# Nanobody variants against the DUF4488 domain-containing protein of Flavobacteriales bacterium

The target is a DUF4488 domain-containing protein from a Flavobacteriales bacterium.

Target sequence: MKRLIFFLTVSVIMTQCANTEKNKKIESFSGWWIYGQGEHIFKEEKSLNEFQIVFLEEENDIELLYLSITEMEYFPMECIMKGYIDNNILKVIDFEITYIQGCGQELE

Starting nanobody: QVQLQESGGGLVQAGGSLRLSCAGSGRTDSILHMAWFRQAPGKEREFVSSIFWENDYTVYRDSVKGRFTIARDNAANAVYLQMNSLKPEDTAVYYCAANLRGRLRLYWGQGTQVTVSS

The predicted pose of the binder on its target:
């Protein structure tokens, strides 16, 4: 009885400490990436909530990457963002374009 | 993870044409799209054109539509920029760029100078 209770208590405590020390779980968020005037916003499709984006491993020229896909500021890029939400900010490690829309798309 | 090499720049008179090439080596099997940018002295680097590997969809900045054509070589990990009806304002260093699957960045070539004289 006392040995079993002690081991269970220690196991729960160690599991809780390990869980609280783990990094945030990376999830996928479908929606639209919108960039303009130095601001990156993500509008999530399911909730229609808008989040400021912070890129966790910001590479040089992330805005140029955006423009190489959309051509112009404020054009919504349909994508999946991979990262996590913390304090109403979407912290991103990767993305995937899910649909290439409109701007520059009209080949006559 | 990918190396890009531009070629085909040079001096041309207004109204003339040039064809730029960009060859990729390294992890070219992960390319999602490639793009051309340009930078004139004292100005910010600006987008010119891009092409997507999945569906060959192309994008152009408005000021080059109808004059420039981006295409990829089906047999190579390369893109071309055919530049027609060149204007003095097209004078810049032209940079090739690539985005790879799983990377939130562009990989850049070294650039090639295009000079359009009046």
């Amino acid at each position: 009885m006392k040995r079993l209770i002690f081991f269970l208590t220690v196991s729960v405590i160690m599991t809780q400490c390990a869980n609280t020390e783990k990094n945030k779980k990376i999830e996928s968020f479908s929606g639209w990436w919108i960039y303009g005037q130095g601001e990156h916003i993500f509008k999530e499709e399911k909730s229609l909530n808008e989040f400021q984006i912070v890129f966790l491993e910001e590479e040089n020229d992330i805005e140029l990457l955006y423009l190489s896909i959309t051509e112009m500021e404020y054009f919504p890029m349909e994508c999946i963002m991979k990262g996590y939400i913390d304090n109403n900010i979407l912290k991103v490690i990767d993305f995937e374009i899910t649909y290439i829309q409109g701007c520059g798309q009209e080949l006559e | 993870q990918v190396q890009l090499q531009e070629s085909g720049g040079g001096l041309v008179q207004a109204g003339g044409s040039l064809r730029l090439s960009c060859a990729g080596s390294g992890r070219t099997d992960s390319i999602l799209h490639m793009a051309w940018f340009r930078q004139a002295p004292g100005k910010e680097r600006e987008f010119v054109s891009s092409i997507f590997w999945e569906n060959d969809y192309t994008v152009y900045r408005d000021s080059v539509k109808g004059r420039f054509t981006i295409a990829r070589d089906n047999a190579a990990n390369a893109v071309y920029l055919q530049m027609n009806s060149l204007k003095p304002e097209d004078t810049a260093v032209y940079y090739c760029a690539a985005n790879l699957r799983g990377r939130l960045r562009l990989y850049w070539g070294q650039g090639t100078q295009v000079t359009v004289s009046s």

Every structure here is a computed model, and every verdict on binding comes from a computed estimate of how good the interface looks, not from a measurement. Residues are numbered sequentially along each chain shown.

## Y57R + G102D + L104F + L106N

The first variant changed Y57 in CDR2 and three CDR3 residues, G102, L104 and L106. It was predicted to impair binding strongly, and the starting design stayed the incumbent. In that design, Y57 rested on target I100, G102 lay loosely near D94, L104 sat among F55, I62, D94 and F95, and L106 covered L64 and L65. The model gave no trustworthy placement for the variant, so its new contacts cannot be read. One likely contributor is L106N, which set a polar amide against two leucines, but the four mutations were not separated.

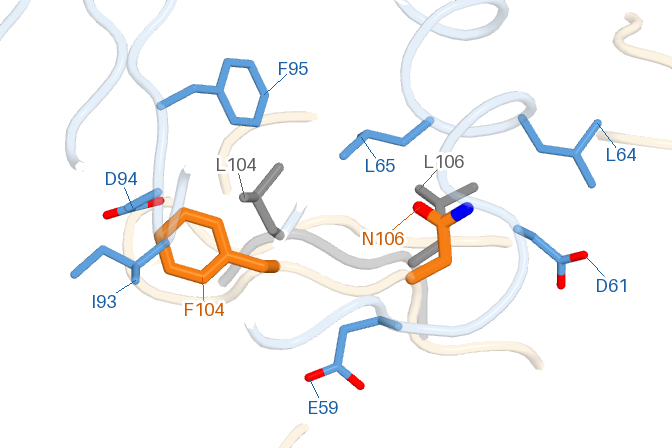
Close-up of L104F and L106N laid onto the earlier design's pose, with the old side chains gray, the new ones orange and target residues including L64, L65, D94 and F95 blue. Throughout, dashed lines are the polar contacts of just the one model drawn; the text goes by what most predictions agree on, which may be fewer bonds.

## L32Q + H33L + N99H + R105G

This variant altered L32 and H33 in CDR1 and N99 and R105 in CDR3. It was strongly disfavored by the calculation, and the incumbent stood. There were gains: Q32 hydrogen-bonded to the backbone of target I97, H99 touched F95 as well as L65, and L104 reached E57. Against them, L33 kept I69 but lost the hydrogen bond H33 had made to S68, and G105 gave up the salt bridge between R105 and E59. Losing those two polar links may have outweighed the gains, though the set does not show which mutation mattered most.

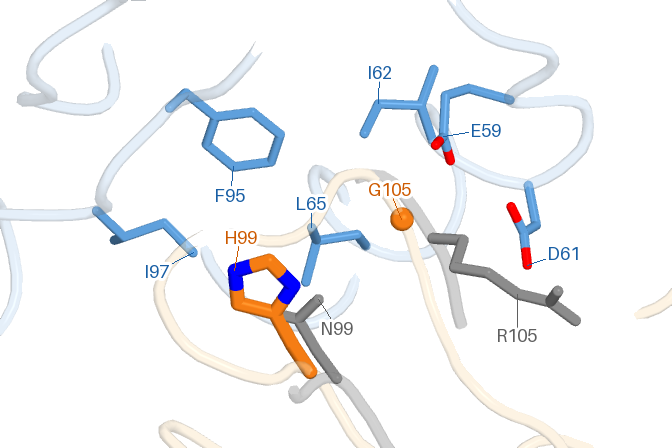
Close-up of N99H and R105G, with target residues including E59, L65, F95 and I97.

## F52S + R103A + L106Q

Here F52 in CDR2 and R103 and L106 in CDR3 were replaced together. The variant was expected to hurt binding badly, so nothing was carried forward. F52 had lain against target I69 and I100, L106 against L64 and L65, while R103 only brushed D94. No reliable pose emerged for the replacements. S52 and Q106 are both more polar than the residues they replaced, which probably suited these nonpolar neighbors poorly, but the shares of the three mutations remain unknown.

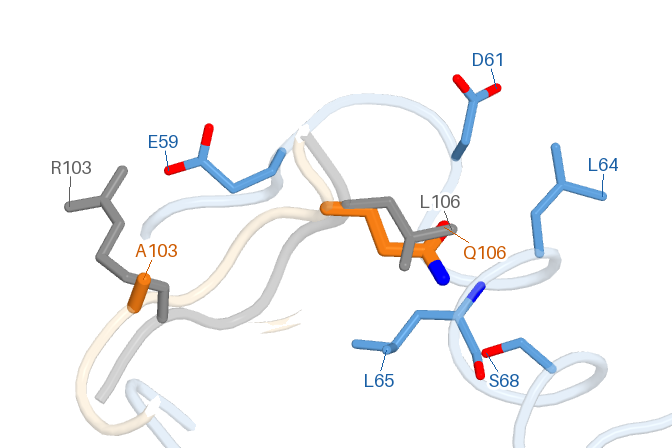
Close-up of R103A and L106Q laid onto the earlier design's pose, with target residues including E59, D61, L64 and L65.

## F52W

This variant carried one mutation, at F52 in CDR2. The calculation disfavored it by a wide margin, and F52 was kept. W52 still met target I69 and exchanged I100 for I97 and Q101, while L104, some distance away in CDR3, lost its contact with D94. Because the mutation stood alone, the predicted drop belongs to it. Tryptophan's greater bulk may have disturbed the fit, but the contacts by themselves do not account for so large a fall.

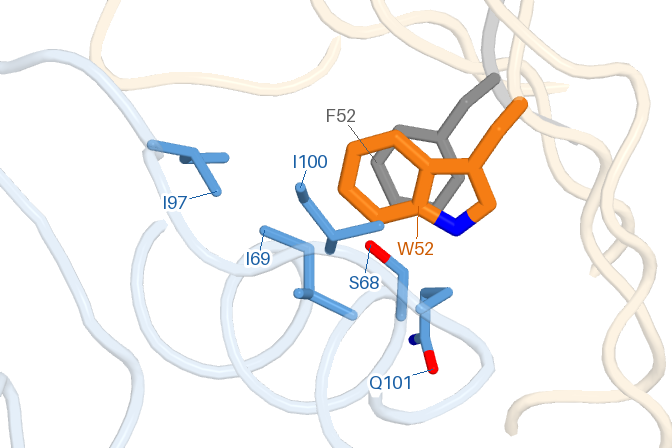
Close-up of F52W, with target residues including I69, I97, I100 and Q101.

## F52L + Y57W + R105G

Two CDR2 residues, F52 and Y57, changed along with R105 in CDR3. Binding was predicted to be far weaker, and the incumbent was unchanged. F52 and Y57 had both rested on target I100, with F52 also on I69, and R105 had paired with E59. The variant's pose was too uncertain to show what replaced these contacts. Leucine and tryptophan kept the CDR2 positions largely nonpolar, so the clearest chemical loss was the positive charge at 105; whether that drove the result cannot be told from this set.

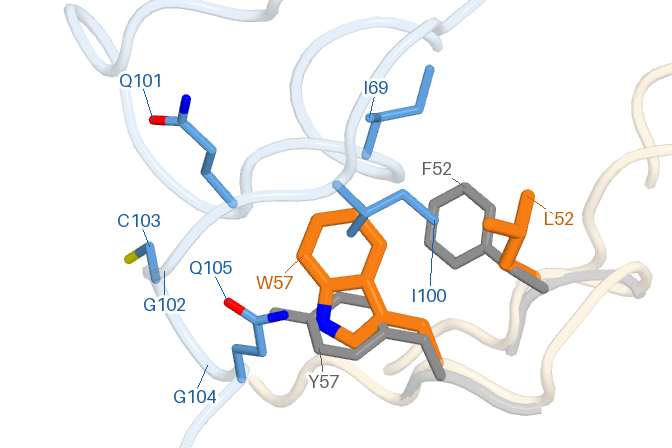
Close-up of F52L and Y57W laid onto the earlier design's pose, with target residues including I69, I100, Q101 and G102.

## N99V

A single CDR3 mutation replaced N99 with valine. It was expected to hurt, though less severely than the variants before it, and N99 was retained. Both side chains lay against target L65, and H33 even gained contact with S68. Valine gives up asparagine's polar group, but N99 had no listed hydrogen bond to lose, so the contacts leave the decline unexplained.

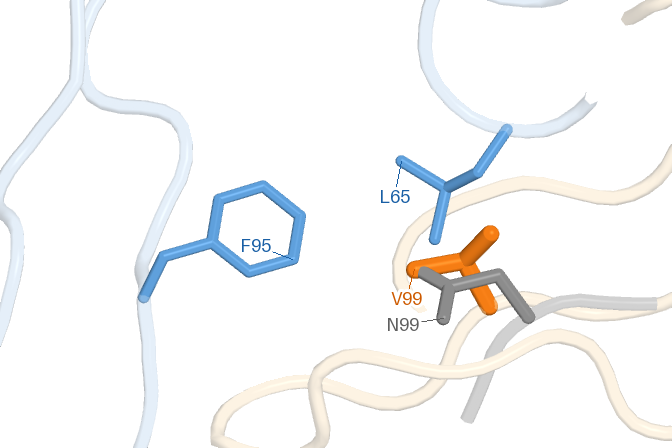
Close-up of N99V, with target residues L65 and F95.

## L104M

This variant replaced L104, in the middle of CDR3, with methionine. The mutation was predicted to improve binding, and it was carried forward as part of the new incumbent. L104 had already sat among target F55, I62, D94 and F95; M104 kept all four and added V92 and I93. Methionine is longer and more flexible than leucine yet still nonpolar, which probably let it cover more of this largely hydrophobic patch.

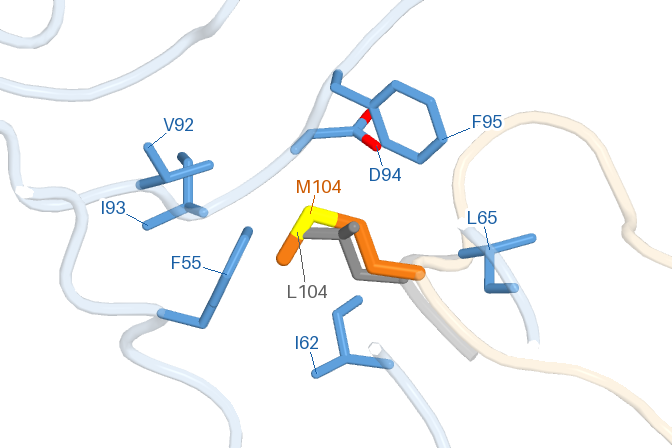
Close-up of L104M, with target residues including F55, I62, V92, I93 and F95.

## A35F + G102K + R103K + L106E

Four positions changed on the L104M background: A35 in CDR1 and G102, R103 and L106 in CDR3. The combination was strongly disfavored, leaving the incumbent in place. A35 had only grazed target S68, and G102 and R103 had hovered near acidic residues. L106 mattered more, lying against L64 and L65 while its backbone hydrogen-bonded to D61. The variant had no dependable pose. L106E placed a negative charge beside two leucines and near acidic D61, a plausible source of trouble that this group cannot isolate.

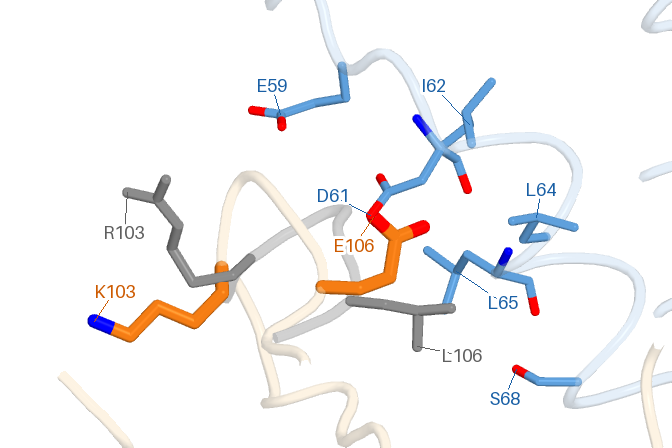
Close-up of R103K and L106E laid onto the earlier design's pose, with target residues including E59, D61, L64 and L65.

## M104K

This variant exchanged the incumbent's M104 for lysine. It was predicted to impair binding, so methionine stayed. K104 formed a salt bridge with target D94 and still touched F95, but contacts with F55, I62, V92 and I93 disappeared. Elsewhere, F52 gained Q101 but lost I100, Y57 also lost I100, and R105 came away from E59. The single new charge pair apparently did not repay the loss of nonpolar cover.

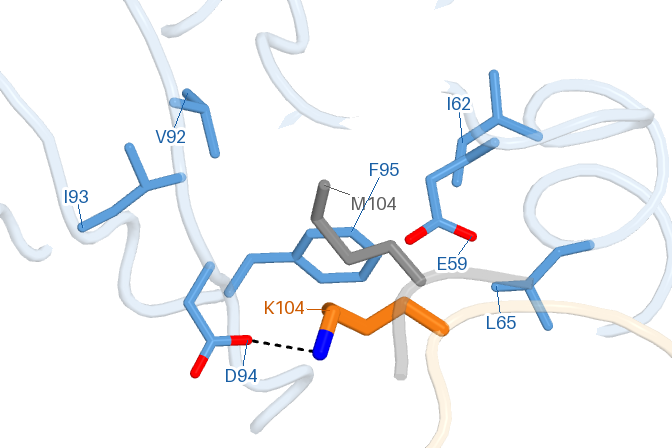
Close-up of M104K, with target residues including I62, V92, I93, D94 and F95.

## S50Q + T58V + L106F

S50 and T58 in CDR2 changed together with L106 in CDR3. The calculation turned strongly against the variant, and none of its mutations was kept. S50 had hydrogen-bonded to the backbone of target S68, T58 had no steady contact, and L106 held its place on L64 and L65. The new pose could not be trusted. Glutamine is polar like serine but much larger, so it may not have fitted the same spot; the effect of F106 is hidden within the group.

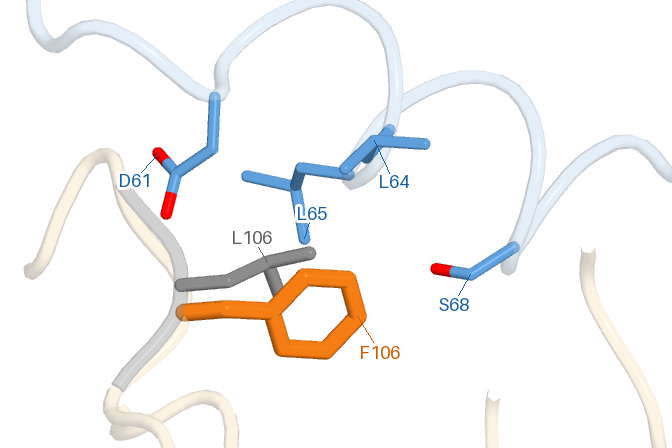
Close-up of L106F, with target residues D61, L64, L65 and S68.

## E54S + Y57F + R103K + L106I

This variant combined E54S and Y57F in CDR2 with R103K and L106I in CDR3. It was expected to bind far less well, and the incumbent remained. In the incumbent, Y57 rested on the target loop at I100, G102, C103 and Q105, and L106 on L64 and L65; E54 had no steady contact. Three of the four mutations were chemically mild: tyrosine to phenylalanine, arginine to lysine, leucine to isoleucine. With no clear pose for the variant, the contacts do not explain the size of the drop.

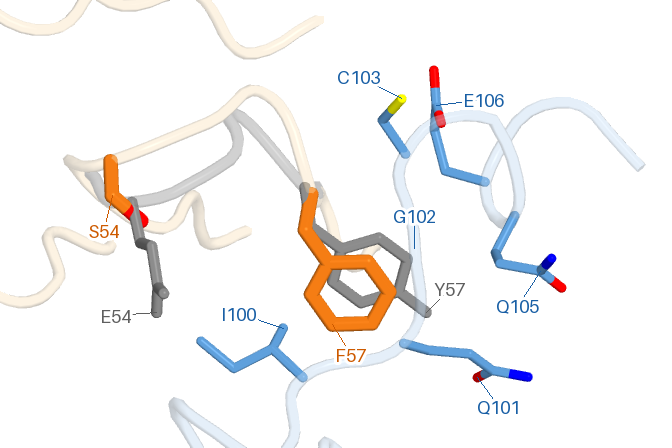
Close-up of E54S and Y57F laid onto the earlier design's pose, with target residues including I100, Q101, G102 and Q105.

## S50G + T58V + L106P

S50, T58 and L106 were mutated again, two of them to different residues. Binding was predicted to suffer greatly, and the incumbent was retained. Glycine has no side chain with which to repeat the hydrogen bond from S50 to the backbone of target S68, which may have contributed. Proline is also smaller and more rigid than the leucine that had covered L64 and L65. The modelled complex was too uncertain to separate these effects.

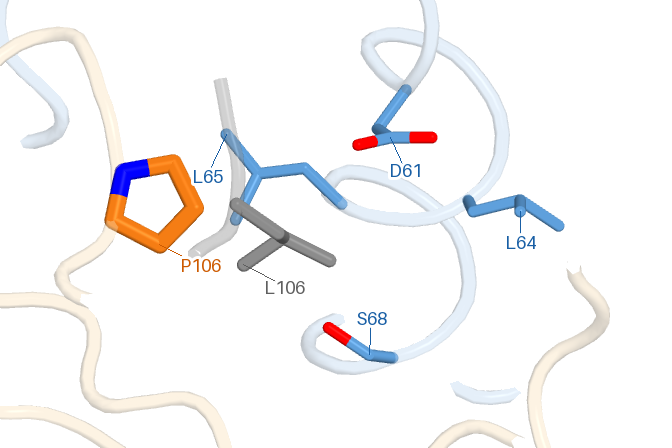
Close-up of L106P, with target residues D61, L64, L65 and S68.

## H33F + F52V + L106F

One residue from each CDR changed: H33, F52 and L106. The variant was heavily disfavored by the calculation, and all three original residues stayed. H33 had combined a hydrogen bond to target S68 with contact to I69, and F52 had covered I69 and I100. Phenylalanine cannot make a side-chain hydrogen bond like histidine's, a likely cost at position 33. The model offered no reliable new arrangement, so that cost cannot be weighed against the other two mutations.

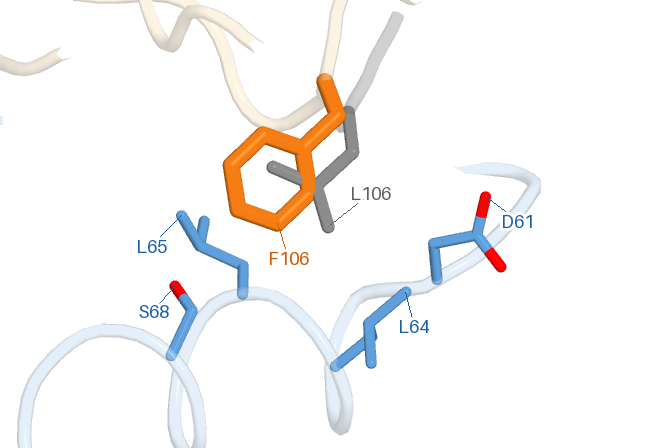
Close-up of L106F, with target residues D61, L64, L65 and S68.

## A35I + Y57H + R103H + R105K

This variant changed A35 in CDR1, Y57 in CDR2, and R103 and R105 in CDR3. It was predicted to impair binding severely, and the incumbent stood. Y57 had spread across the target loop from I100 to Q105, R105 had lain against E59, and A35 and R103 had made only loose contacts. Lysine kept the positive charge at 105, so losing that charge is not the explanation. Isoleucine's extra bulk at 35 may have hurt, but without a confident model this is only a possibility.

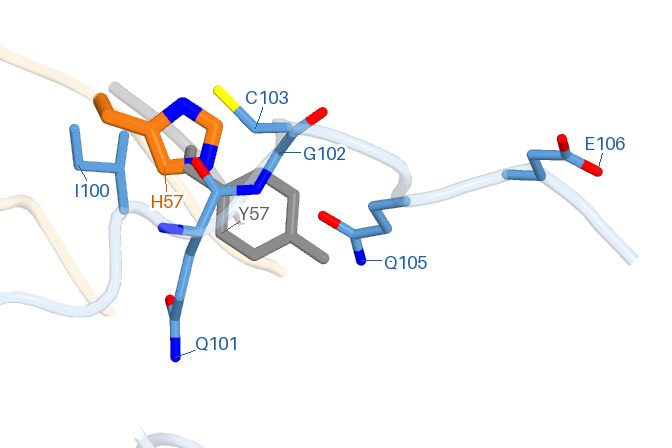
Close-up of Y57H, with target residues including I100, Q101, G102 and Q105.

## R103K

Here R103, in CDR3, became lysine with nothing else changed. The mutation was expected to hurt, and arginine was kept. R103 had loosely approached both target E59 and D94; K103 stayed near D94 only. Both residues are positively charged, so the loss probably reflects reach or shape more than charge, and such slight contacts explain it only in part.

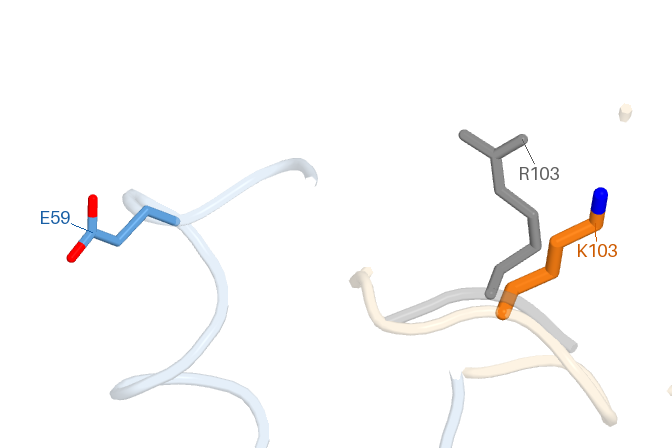
Close-up of R103K, with target residue E59.

## N99H + R103K + R105G + L106F

Four CDR3 residues, N99, R103, R105 and L106, changed at once. Together they were favored by the calculation, and all four joined L104M in the new incumbent. H99 stayed on target L65, and K103 formed a salt bridge with E57, a residue M104 now touched too. G105 kept only loose contacts, giving up R105's place against E59. F106 preserved the backbone hydrogen bond to D61 and the contacts with L64 and L65, and added S68. The larger aromatic ring may have helped there, but the gain belongs to the set, particularly since R103K alone had been predicted to hurt.

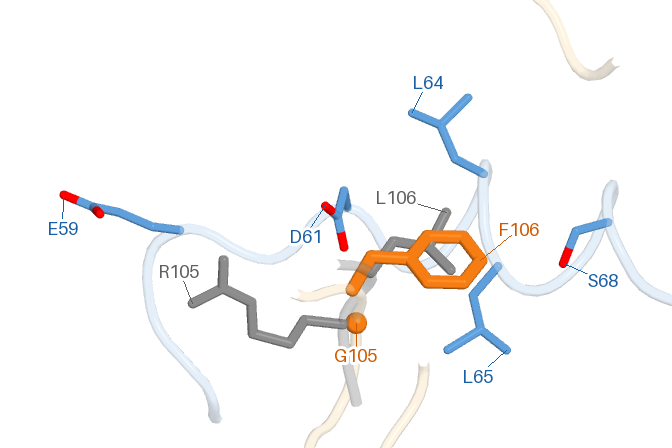
Close-up of R105G and L106F, with target residues E59, D61, L64, L65 and S68.

## H99F + G102K + M104W

On the updated incumbent, this variant changed H99, G102 and M104 in CDR3. Binding was predicted to be much worse, and none of the mutations was adopted. M104 had been touching target F55, E57, V92, I93, D94 and F95, with its backbone also hydrogen-bonded to E57. Tryptophan is nonpolar enough for such surroundings but bulkier and stiffer than methionine, so it may not have fitted. The uncertain pose leaves the roles of F99 and K102 open.

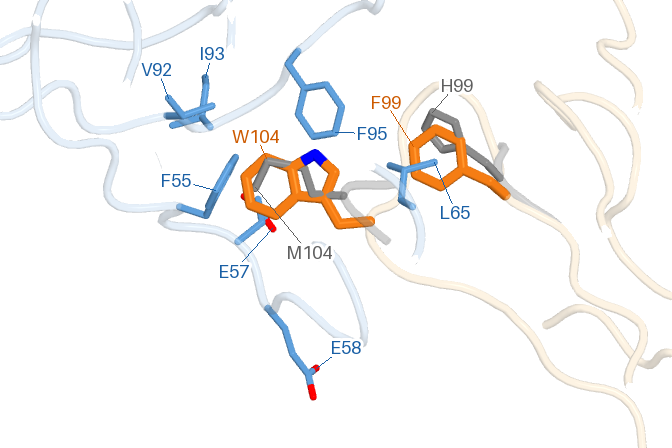
Close-up of H99F and M104W, with target residues including F55, E57, L65, V92 and F95.

## H33N + Y57L + G102Y + F106P

This variant replaced H33, Y57, G102 and F106, spanning all three CDRs. It was strongly disfavored, and the incumbent kept its residues. H33 had touched target L65 and I69 while hydrogen-bonding to S68, Y57 had rested on Q101, and F106 had covered L64, L65 and S68. Y57L and F106P each removed an aromatic ring, which probably cost contact area. No trustworthy pose was available to show which change weighed most.

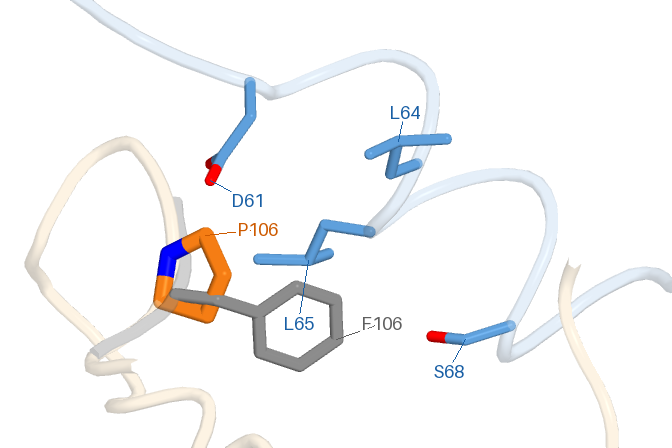
Close-up of F106P laid onto the earlier design's pose, with target residues D61, L64, L65 and S68.

## F52R + W53F + N55S

Three CDR2 residues, F52, W53 and N55, changed together. The variant was predicted to improve binding, and all three mutations were carried forward. R52 gave up F52's contact with target I69 but hydrogen-bonded to Q101 and to the backbone of Y99. Neither W53 nor F53 had a steady contact, S55 lost N55's faint touch on I100 and Q101, and F106 no longer met S68. Arginine's capacity for several hydrogen bonds probably suited this polar stretch of loop, though the three mutations were never tested apart.

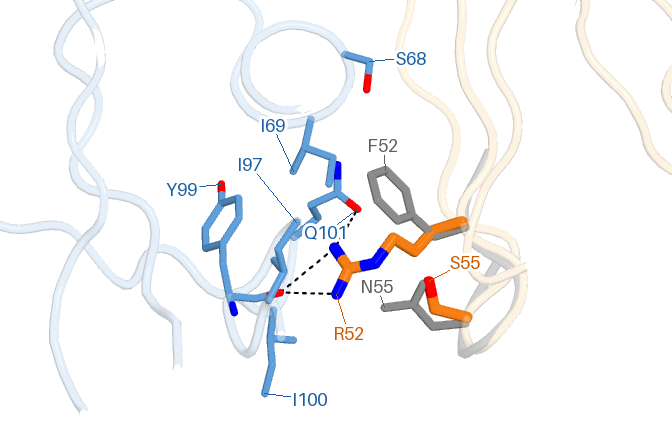
Close-up of F52R and N55S, with target residues including I69, Y99, I100 and Q101.

## The final design

The last incumbent was the overall best, predicted to bind far better than the starting design. It carried F52R, W53F, N55S, N99H, R103K, L104M, R105G and L106F.

Final nanobody: QVQLQESGGGLVQAGGSLRLSCAGSGRTDSILHMAWFRQAPGKEREFVSSIRFESDYTVYRDSVKGRFTIARDNAANAVYLQMNSLKPEDTAVYYCAAHLRGKMGFYWGQGTQVTVSS

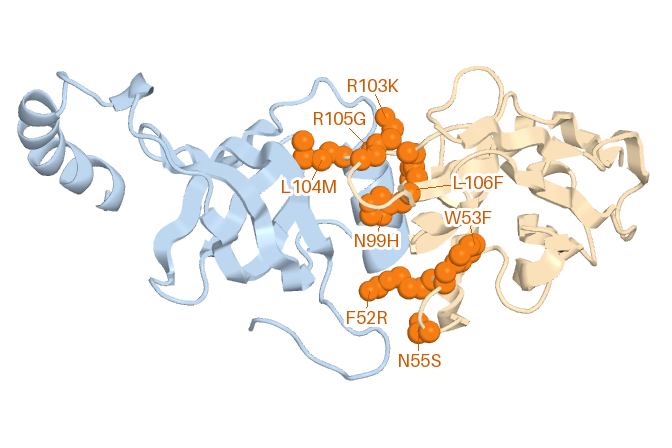
The whole final complex, with the target pale blue, the binder pale orange and the side chains that differ from the start shown as orange spheres.

## What this target wants from a binder

The predictions favor a nonpolar CDR3 center. Position 104 faces target F55, V92, I93 and F95, and flexible methionine did best there: leucine covered less, and lysine alone was disfavored despite its salt bridge. Phenylalanine and tryptophan appeared only in failed groups, so the case against them is weaker.

Position 106 needs a side chain that covers L64 and L65. Leucine and phenylalanine both served in favored designs, although phenylalanine also appeared in two failed sets. Polar or acidic replacements and proline are best avoided, with the caution that none was tested alone.

At position 52, arginine's hydrogen bonds to Q101 and the backbone of Y99 accompanied a predicted gain. Tryptophan alone was strongly disfavored, while serine, leucine and valine failed only in company. Keeping H33 and S50, which both hydrogen-bond to S68, and Y57, which rests on the loop around Q101, is the safer course, since every group that replaced one of them was disfavored.

Histidine at 99, lying against L65 and F95, belongs to the best design, whereas valine alone was disfavored. Positions 103 and 105 depend on context: R103K hurt alone but was accepted within a favored set, and R105G failed in two groups before succeeding in another. Mutations there are best judged alongside their neighbors. Finally, the target's acidic E57, E59, D61, E71 and D94 argue against adding negative charge nearby; the binder's own D62 already sits close to E71, and the two variants that added an acid in CDR3 both fared badly, though always with other mutations.